# Editing a nanobody against the chaperone TorD

The target was the cytoplasmic chaperone TorD from Psychrobacter.

Target sequence: MREIDKLLSPLEALQKAVETAGGQTELAKSIDPNQEKLKQQNIWNWLNRDKKTSAKWVVKVSQATGVSCHELRPDIFPEPANDPSNQQDLA

Starting nanobody, numbered sequentially rather than by an antibody scheme: EVQLVESGGGLVQAGGSLRLSCAASGFTVSNNNMYWYRQAPGKEREWVAAITISGTTNYADSVKGRFTISRDNSKNTVYLQMNSLKPEDTAVYYCNVLVRIGGGRSRDYWGQGTQVTVSS

Predicted complex (target, then binder):
């Protein structure tokens, strides 16, 4: 069986999102420019403690980076067709 | 089928420059975020640079100001210009893409890698 439908783990998807944004601080600023509710420390905790994106923020992370909600939190978005990030899938 | 083929690696003295290429087929480079990673022997693979669909570029702190990611959409190719190279930059460099395969799903694709060796 060839390697098809290999999904990133929630942690790997979060790492990809952070890299796309240019770092933990940059991701936080892209979502919450004033950093009143979301700071670098929150992203660090997701990466190192929770090993997944916060449910509260997953849609905004997806919108900021193009990493789908299904990839970030498959437990919350188990059906890719219902994923809000699918609106970013333009050819 | 999606393929990524890196080239342009080699041996260079510290302070020198190299340009890596990643020729892509099976997908359109400008429709996807594209990434460079590197892996030194005995170390974990680390992210180096990204170029987003919109053309925004981002870099790891260790390479900011020295490396530039770019793309040429007419050649379906991504580049990594590496200047002011240091021995610490010695690694295999990999091109990477997360390609949307429909239904909100994506697949992670990697090239074979190209060796960069920076001598002191």
């Amino acid at each position: 069986m060839r390697e098809i439908d290999k999904l990133l783990s929630p942690l790997e998807a979060l790492q990809k999102a952070v890299e796309t944004a240019g770092g933990q601080t940059e991701l936080a600023k892209s979502i919450d420019p004033n950093q009143e509710k979301l700071k670098q420390q929150n992203i660090w905790n997701w990466l190192n403690r929770d090993k997944k994106t916060s449910a509260k923020w997953v849609v905004k992370v997806s919108q900021a980076t193009g990493v789908s909600c299904h990839e970030l939190r498959p437990d919350i978005f188990p059906e890719p067709a219902n994923d809000p990030s699918n609106q970013q899938d333009l050819a | 089928e999606v393929q990524l083929v890196e080239s342009g690696g080699g041996l260079v003295q510290a302070g020198g420059s190299l340009r890596l290429s990643c020729a892509a087929s099976g997908f359109t480079v400008s429709n996807n975020n594209m990434y460079w990673y590197r892996q030194a022997p005995g170390k974990e693979r680390e992210w180096v640079a990204a170029i987003t669909i919109s053309g925004t570029t981002n870099y790891a702190d260790s390479v900011k100001g020295r490396f530039t990611i770019s793309r040429d959409n007419s050649k379906n190719t991504v580049y990594l210009q590496m200047n002011s190279l240091k021995p610490e930059d010695t690694a295999v460099y990999y091109c990477n893409v997360l390609v949307r395969i429909g239904g909100g799903r994506s697949r992670d694709y990697w090239g074979q890698g190209t060796q960069v060796t920076v001598s002191s």

All structures and outcomes described here came from computation, and none was measured in an experiment.

## Backbone contacts from CDR2 and CDR3

The first trial, N58A in CDR2, gave a poorer predicted binder than the starting design, which remained the baseline. The nanobody's Asn58 had hydrogen-bonded to the backbone of target Thr20 and rested against target Ala21 and Gly22. With alanine there, the model could not place the nanobody reliably. Alanine has neither the reach nor the amide of asparagine, so losing that hold on the target's backbone was a likely cause.

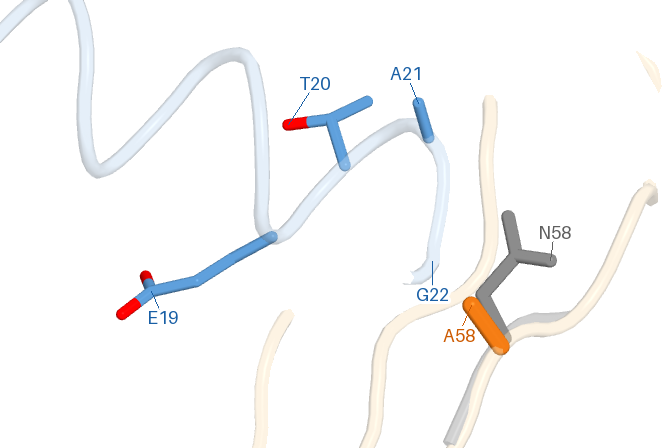
The N58A edit beside target Thr20, Ala21 and Gly22, with the old side chain in gray, the new one in orange and target residues in blue. In every panel, a dashed line is a polar contact in that particular model; the text goes by what most predictions agree on, which may be fewer bonds.

R100E, in CDR3, left predicted affinity about level and was not kept. Arg100 had made a hydrogen bond to the backbone of target Gly66, whereas glutamate found no lasting partner. Elsewhere in the loop, Gly104 lost its backbone bond to target Ser68, and Ser106 settled against target Glu71. That even a charge reversal was tolerated suggested the arginine contributed little in this design.

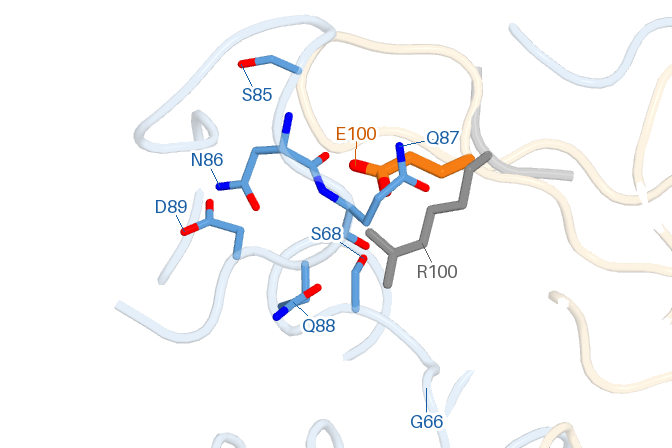
The R100E edit with target Gly66, Ser68 and the stretch from Ser85 to Asp89.

## Facing target Lys16 and Thr20

With A50Y in CDR2, the design underperformed the baseline in silico. The nanobody's Ala50 had only grazed target Glu19 and Thr20, and the tyrosine variant yielded no dependable complex. Light contact does not always mean there is a cavity to fill, and the ring may have needed more room than this spot offered. Alanine stayed.

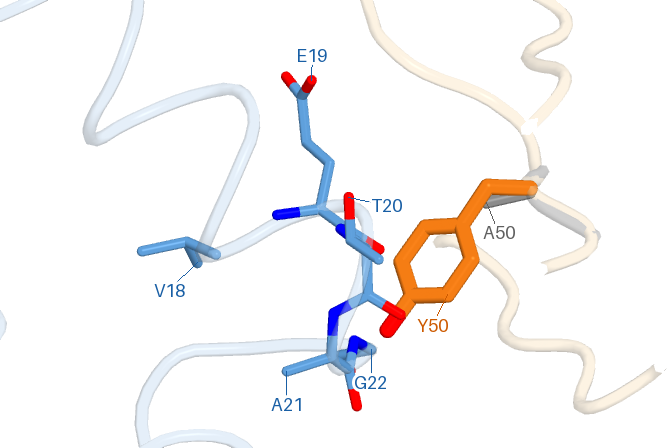
The A50Y variant laid onto the earlier design's pose, near target Glu19 and Thr20.

Y35L, in CDR1, raised predicted affinity sharply and became the baseline. Tyr35 had lain against target Lys16 and Thr20 and hydrogen-bonded to the threonine. Leucine retained only the contact with Lys16, but the nanobody's Asn33 now met target Thr20, and its Leu98 met target Val67.

Lysine has a long hydrocarbon stem beneath its charged tip, which makes a reasonable partner for leucine. The smaller side chain probably covered that stem while letting neighboring residues sit closer to the target, a fit that seemed to be worth more than the lost hydrogen bond.

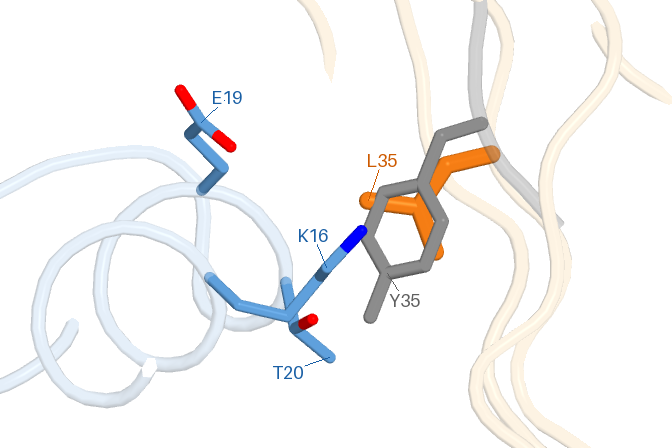
The Y35L edit with target Lys16, Glu19 and Thr20.

## The far end of CDR3

Y109I scored about even with the baseline and was set aside. The nanobody's Tyr109 had leaned on target Ile4. Isoleucine made no consistent contact, and the nanobody's Arg107 took over against Ile4. Backbone hydrogen bonds from Gly104 to target Ser68 and from Ser106 to target Glu71 also disappeared. This end of the loop appeared able to trade contacts at little cost.

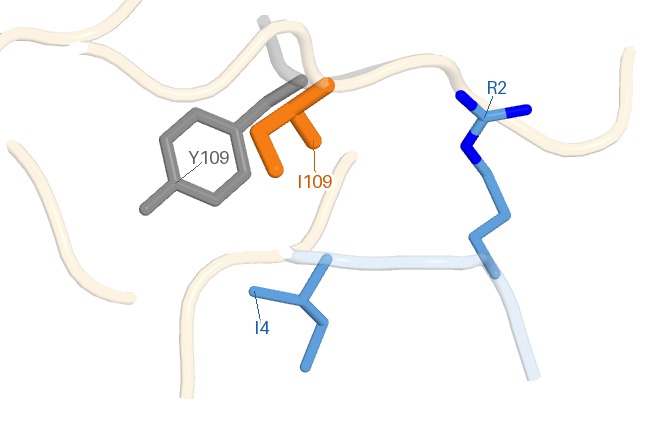
The Y109I edit near target Arg2 and Ile4.

S106Q produced a better predicted binder and was carried forward alongside Y35L. The nanobody's Ser106 had used its backbone to hydrogen-bond with target Glu71. Glutamine preserved that bond, added others to the backbone of target Gly66 and Ser68, and lay along target Val67, Ser68 and Glu71. The nanobody's Arg100, meanwhile, lost its contact with Ser68. Glutamine's extra length plausibly brought a polar group to exposed backbone that serine could not reach.

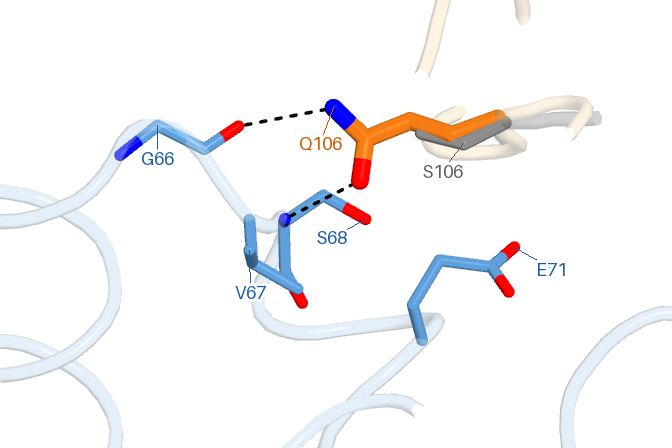
The S106Q edit with target Gly66, Val67, Ser68 and Glu71.

## Along CDR1

L35K made the design far less likely to bind, by the model, and was discarded. Where Leu35 had rested on target Lys16, lysine left the nanobody without a well-defined placement. The edit would have put a positive charge beside another, so repulsion and the cost of burying a charge were both reasonable explanations. Nearby target Glu19 evidently did not compensate.

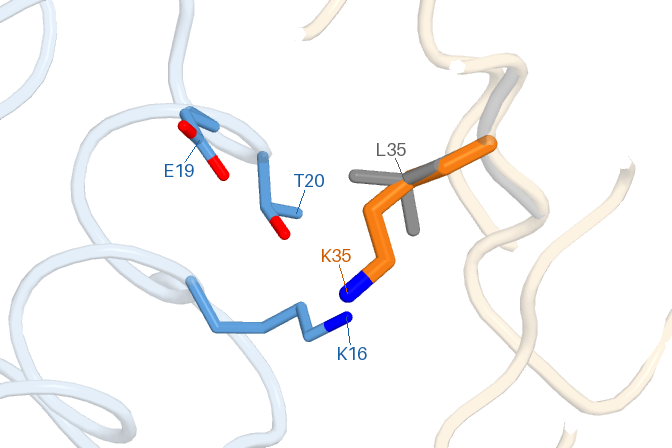
The L35K variant laid onto the earlier design's pose, with target Lys16, Glu19 and Thr20.

After N32Y, predicted affinity fell, and the baseline was unchanged. The nanobody's Asn32 had had no regular partner on the target, while tyrosine reached target Asp89. The contacts did not explain the decline, but they showed that touching more of the target was no guarantee of a better prediction.

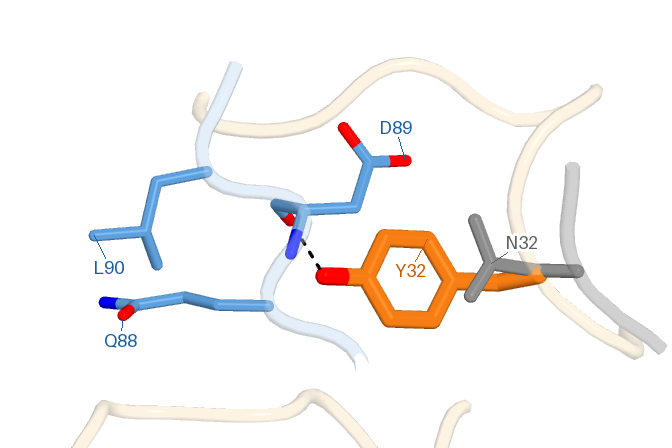
The N32Y edit near target Gln88, Asp89 and Leu90.

N33V scored below the baseline and was dropped. Asn33 had both touched target Thr20 and hydrogen-bonded to the backbone of target Thr65. Valine maintained the Thr20 contact, but its hydrocarbon side chain could not make the bond. The nanobody's Asn58 also lost a hydrogen bond to the backbone of target Ala21. Filling the space at position 33 seemed insufficient without the amide.

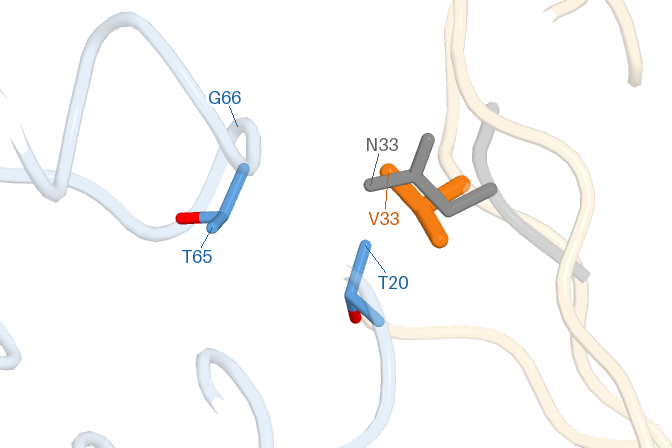
The N33V edit with target Thr20, Thr65 and Gly66.

L35T gave a much poorer predicted binder, so leucine stayed. The contact between Leu35 and target Lys16 vanished, and the shorter, more polar threonine formed nothing stable in its place. Together, the variants at this position pointed to a narrow preference: tyrosine was probably too bulky, lysine unsuitably charged and threonine too short, while leucine offered a nonpolar surface at a suitable distance.

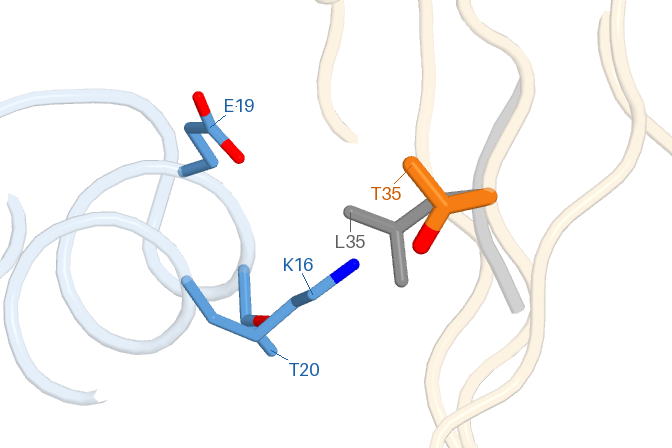
The L35T edit with target Lys16, Glu19 and Thr20.

## CDR3 opposite target Lys16, Val67 and Glu71

With Q106F, predicted affinity dropped steeply, and the edit was rejected. Gln106 had been hydrogen-bonded to the backbone of target Gly66 and Ser68, but with phenylalanine the model found no convincing arrangement of the two proteins. A rigid ring could not replace those bonds and may also have crowded the site.

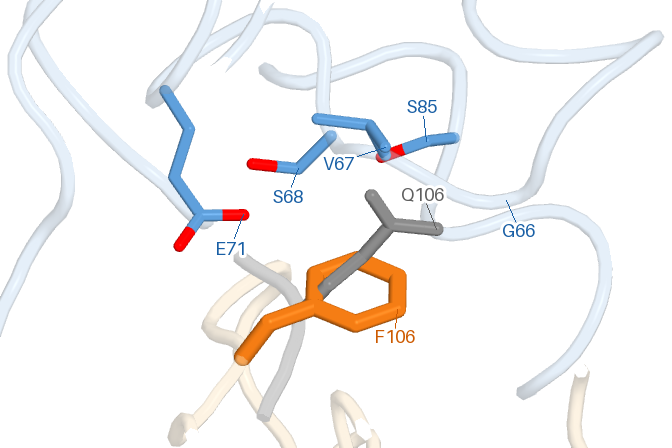
The Q106F edit with target Gly66, Val67, Ser68, Glu71 and Ser85.

Q106V underperformed the baseline by a wide margin in silico and was not adopted. Glutamine's contacts along target Gly66 to Ser68 gave way to an uncertain complex. Because valine is small, excess bulk could not be the whole story at this position. Lost hydrogen bonding was a likelier common cause, perhaps made worse by valine's branching close to the backbone.

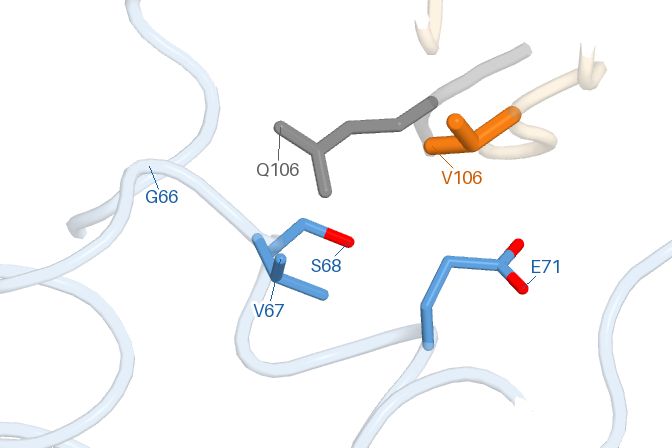
The Q106V edit with target Gly66, Val67, Ser68 and Glu71.

N96L, at the base of CDR3, scored far below the baseline, so asparagine was retained. Asn96 had hydrogen-bonded to target Lys16, and the leucine variant could not be positioned with any certainty. Leucine had suited that same lysine from position 35, but here it probably removed a polar partner from the charged tip. The stem and tip of a single target residue can call for different chemistry.

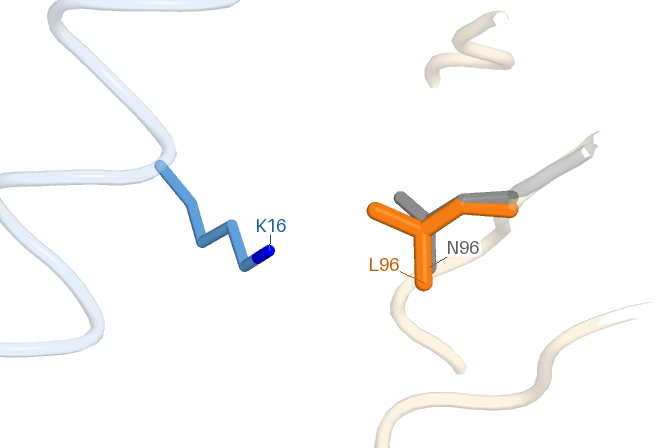
The N96L edit beside target Lys16.

Q106Y left the nanobody much less likely to bind, by the model, and glutamine stayed. No trustworthy complex emerged to replace the one in which Gln106 bonded to target Gly66 and Ser68. Tyrosine can form hydrogen bonds, but its hydroxyl sits at the end of a large, stiff ring. Since serine had been workable and glutamine better, the site seemed to favor a slim polar side chain.

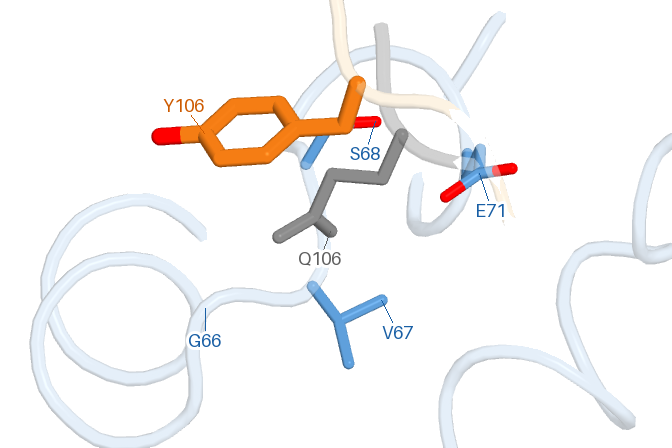
The Q106Y edit with target Gly66, Val67, Ser68 and Glu71.

L98F outperformed the baseline in silico and joined Y35L+S106Q. Leu98 had touched target Leu8 and Val67. Phenylalanine kept both and extended to target Lys16 and Glu71. New contacts also formed between the nanobody's Ala50 and target Thr20, its Arg105 and target Pro80, and its Arg107 and target Lys6.

In exchange, the nanobody's Gln106 gave up its bond to target Gly66 and its close fit against Val67 and Ser68, although its hydrogen bond to the Ser68 backbone survived. The broader ring probably filled a mostly nonpolar patch more completely, though the shifts elsewhere may have contributed too.

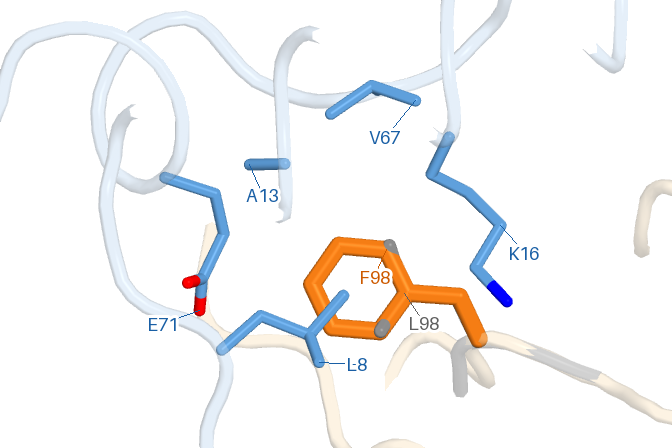
The L98F edit, with the old binder laid onto the new pose, among target Leu8, Ala13, Lys16, Val67 and Glu71.

## CDR2 beside target Thr20

A50N lowered predicted affinity and was not kept. Like Ala50, asparagine sat against target Thr20, and it added a hydrogen bond to that residue's backbone. However, the nanobody's Asn58 lost both its bond to and its contact with target Ala21, while Arg105 moved from target Pro80 to Glu79. The new bond apparently came at a neighbor's expense. As with tyrosine earlier, the result suggested that position 50 was best left small.

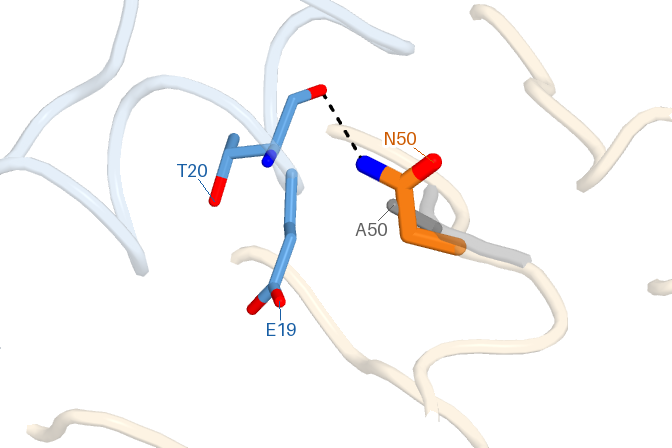
The A50N edit with target Glu19 and Thr20.

## The target's N-terminal segment

Y109W, in CDR3, made no appreciable difference to predicted affinity, and the baseline stood. Tyr109 had by now been resting on target Lys6, whereas tryptophan lay against target Ile4 and Asp5. The nanobody's framework Arg45 gained a salt bridge to target Glu3, and its Asp108 formed a backbone-to-backbone bond with target Asp5. Its Arg107 shifted from target Lys6 to Asp5 and lost a salt bridge to target Glu71. These gains and losses seemed to cancel.

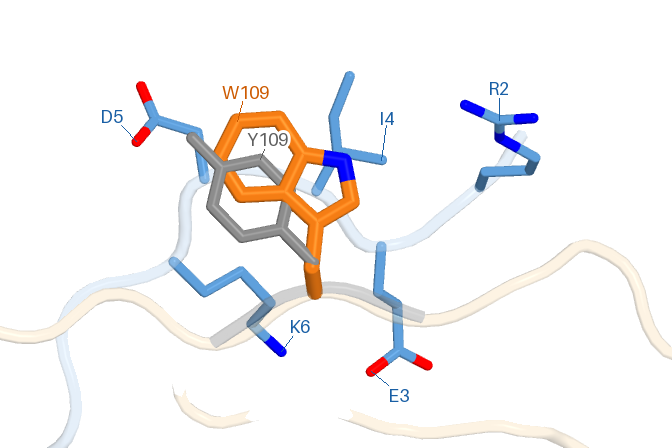
The Y109W edit along target residues Arg2 to Lys6.

## What TorD wants from a binder

The best design overall was Y35L+S106Q+L98F, a far better predicted binder than the starting nanobody, with a confidently modelled interface.

Final sequence: EVQLVESGGGLVQAGGSLRLSCAASGFTVSNNNMLWYRQAPGKEREWVAAITISGTTNYADSVKGRFTISRDNSKNTVYLQMNSLKPEDTAVYYCNVFVRIGGGRQRDYWGQGTQVTVSS

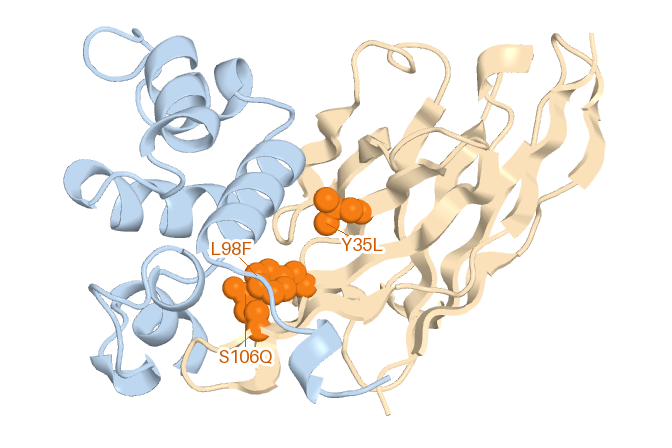
The whole final complex, with the target in pale blue, the binder in pale orange and the side chains changed by Y35L+S106Q+L98F as orange spheres.

The predictions favored surrounding target Lys16 with two kinds of chemistry. On the nanobody, a medium-sized nonpolar Leu35 and an aromatic Phe98 lay against it, with the ring also reaching target Leu8 and Val67. Its polar partners were the nanobody's Tyr37, Asn96 and Asp108, although only Asn96 was tested by an edit.

They also favored amide side chains wherever the nanobody's positions 33, 58 and 106 met target backbone: Asn33 at target Thr65, Asn58 at target Thr20 and Ala21, and Gln106 at target Ser68. Nanobody position 50 did best as a small alanine. Position 109 accepted other large nonpolar residues, and position 100 tolerated a charge reversal, at least in the starting design.

The choices to avoid in the nanobody, by these predictions, were a bulky, positively charged or short polar residue at 35, nonpolar replacements for the amides at 33, 58, 96 and 106, tyrosine at 32 or 106, and larger side chains at 50. An added contact was favored only when the interface as a whole appeared to fit better with it.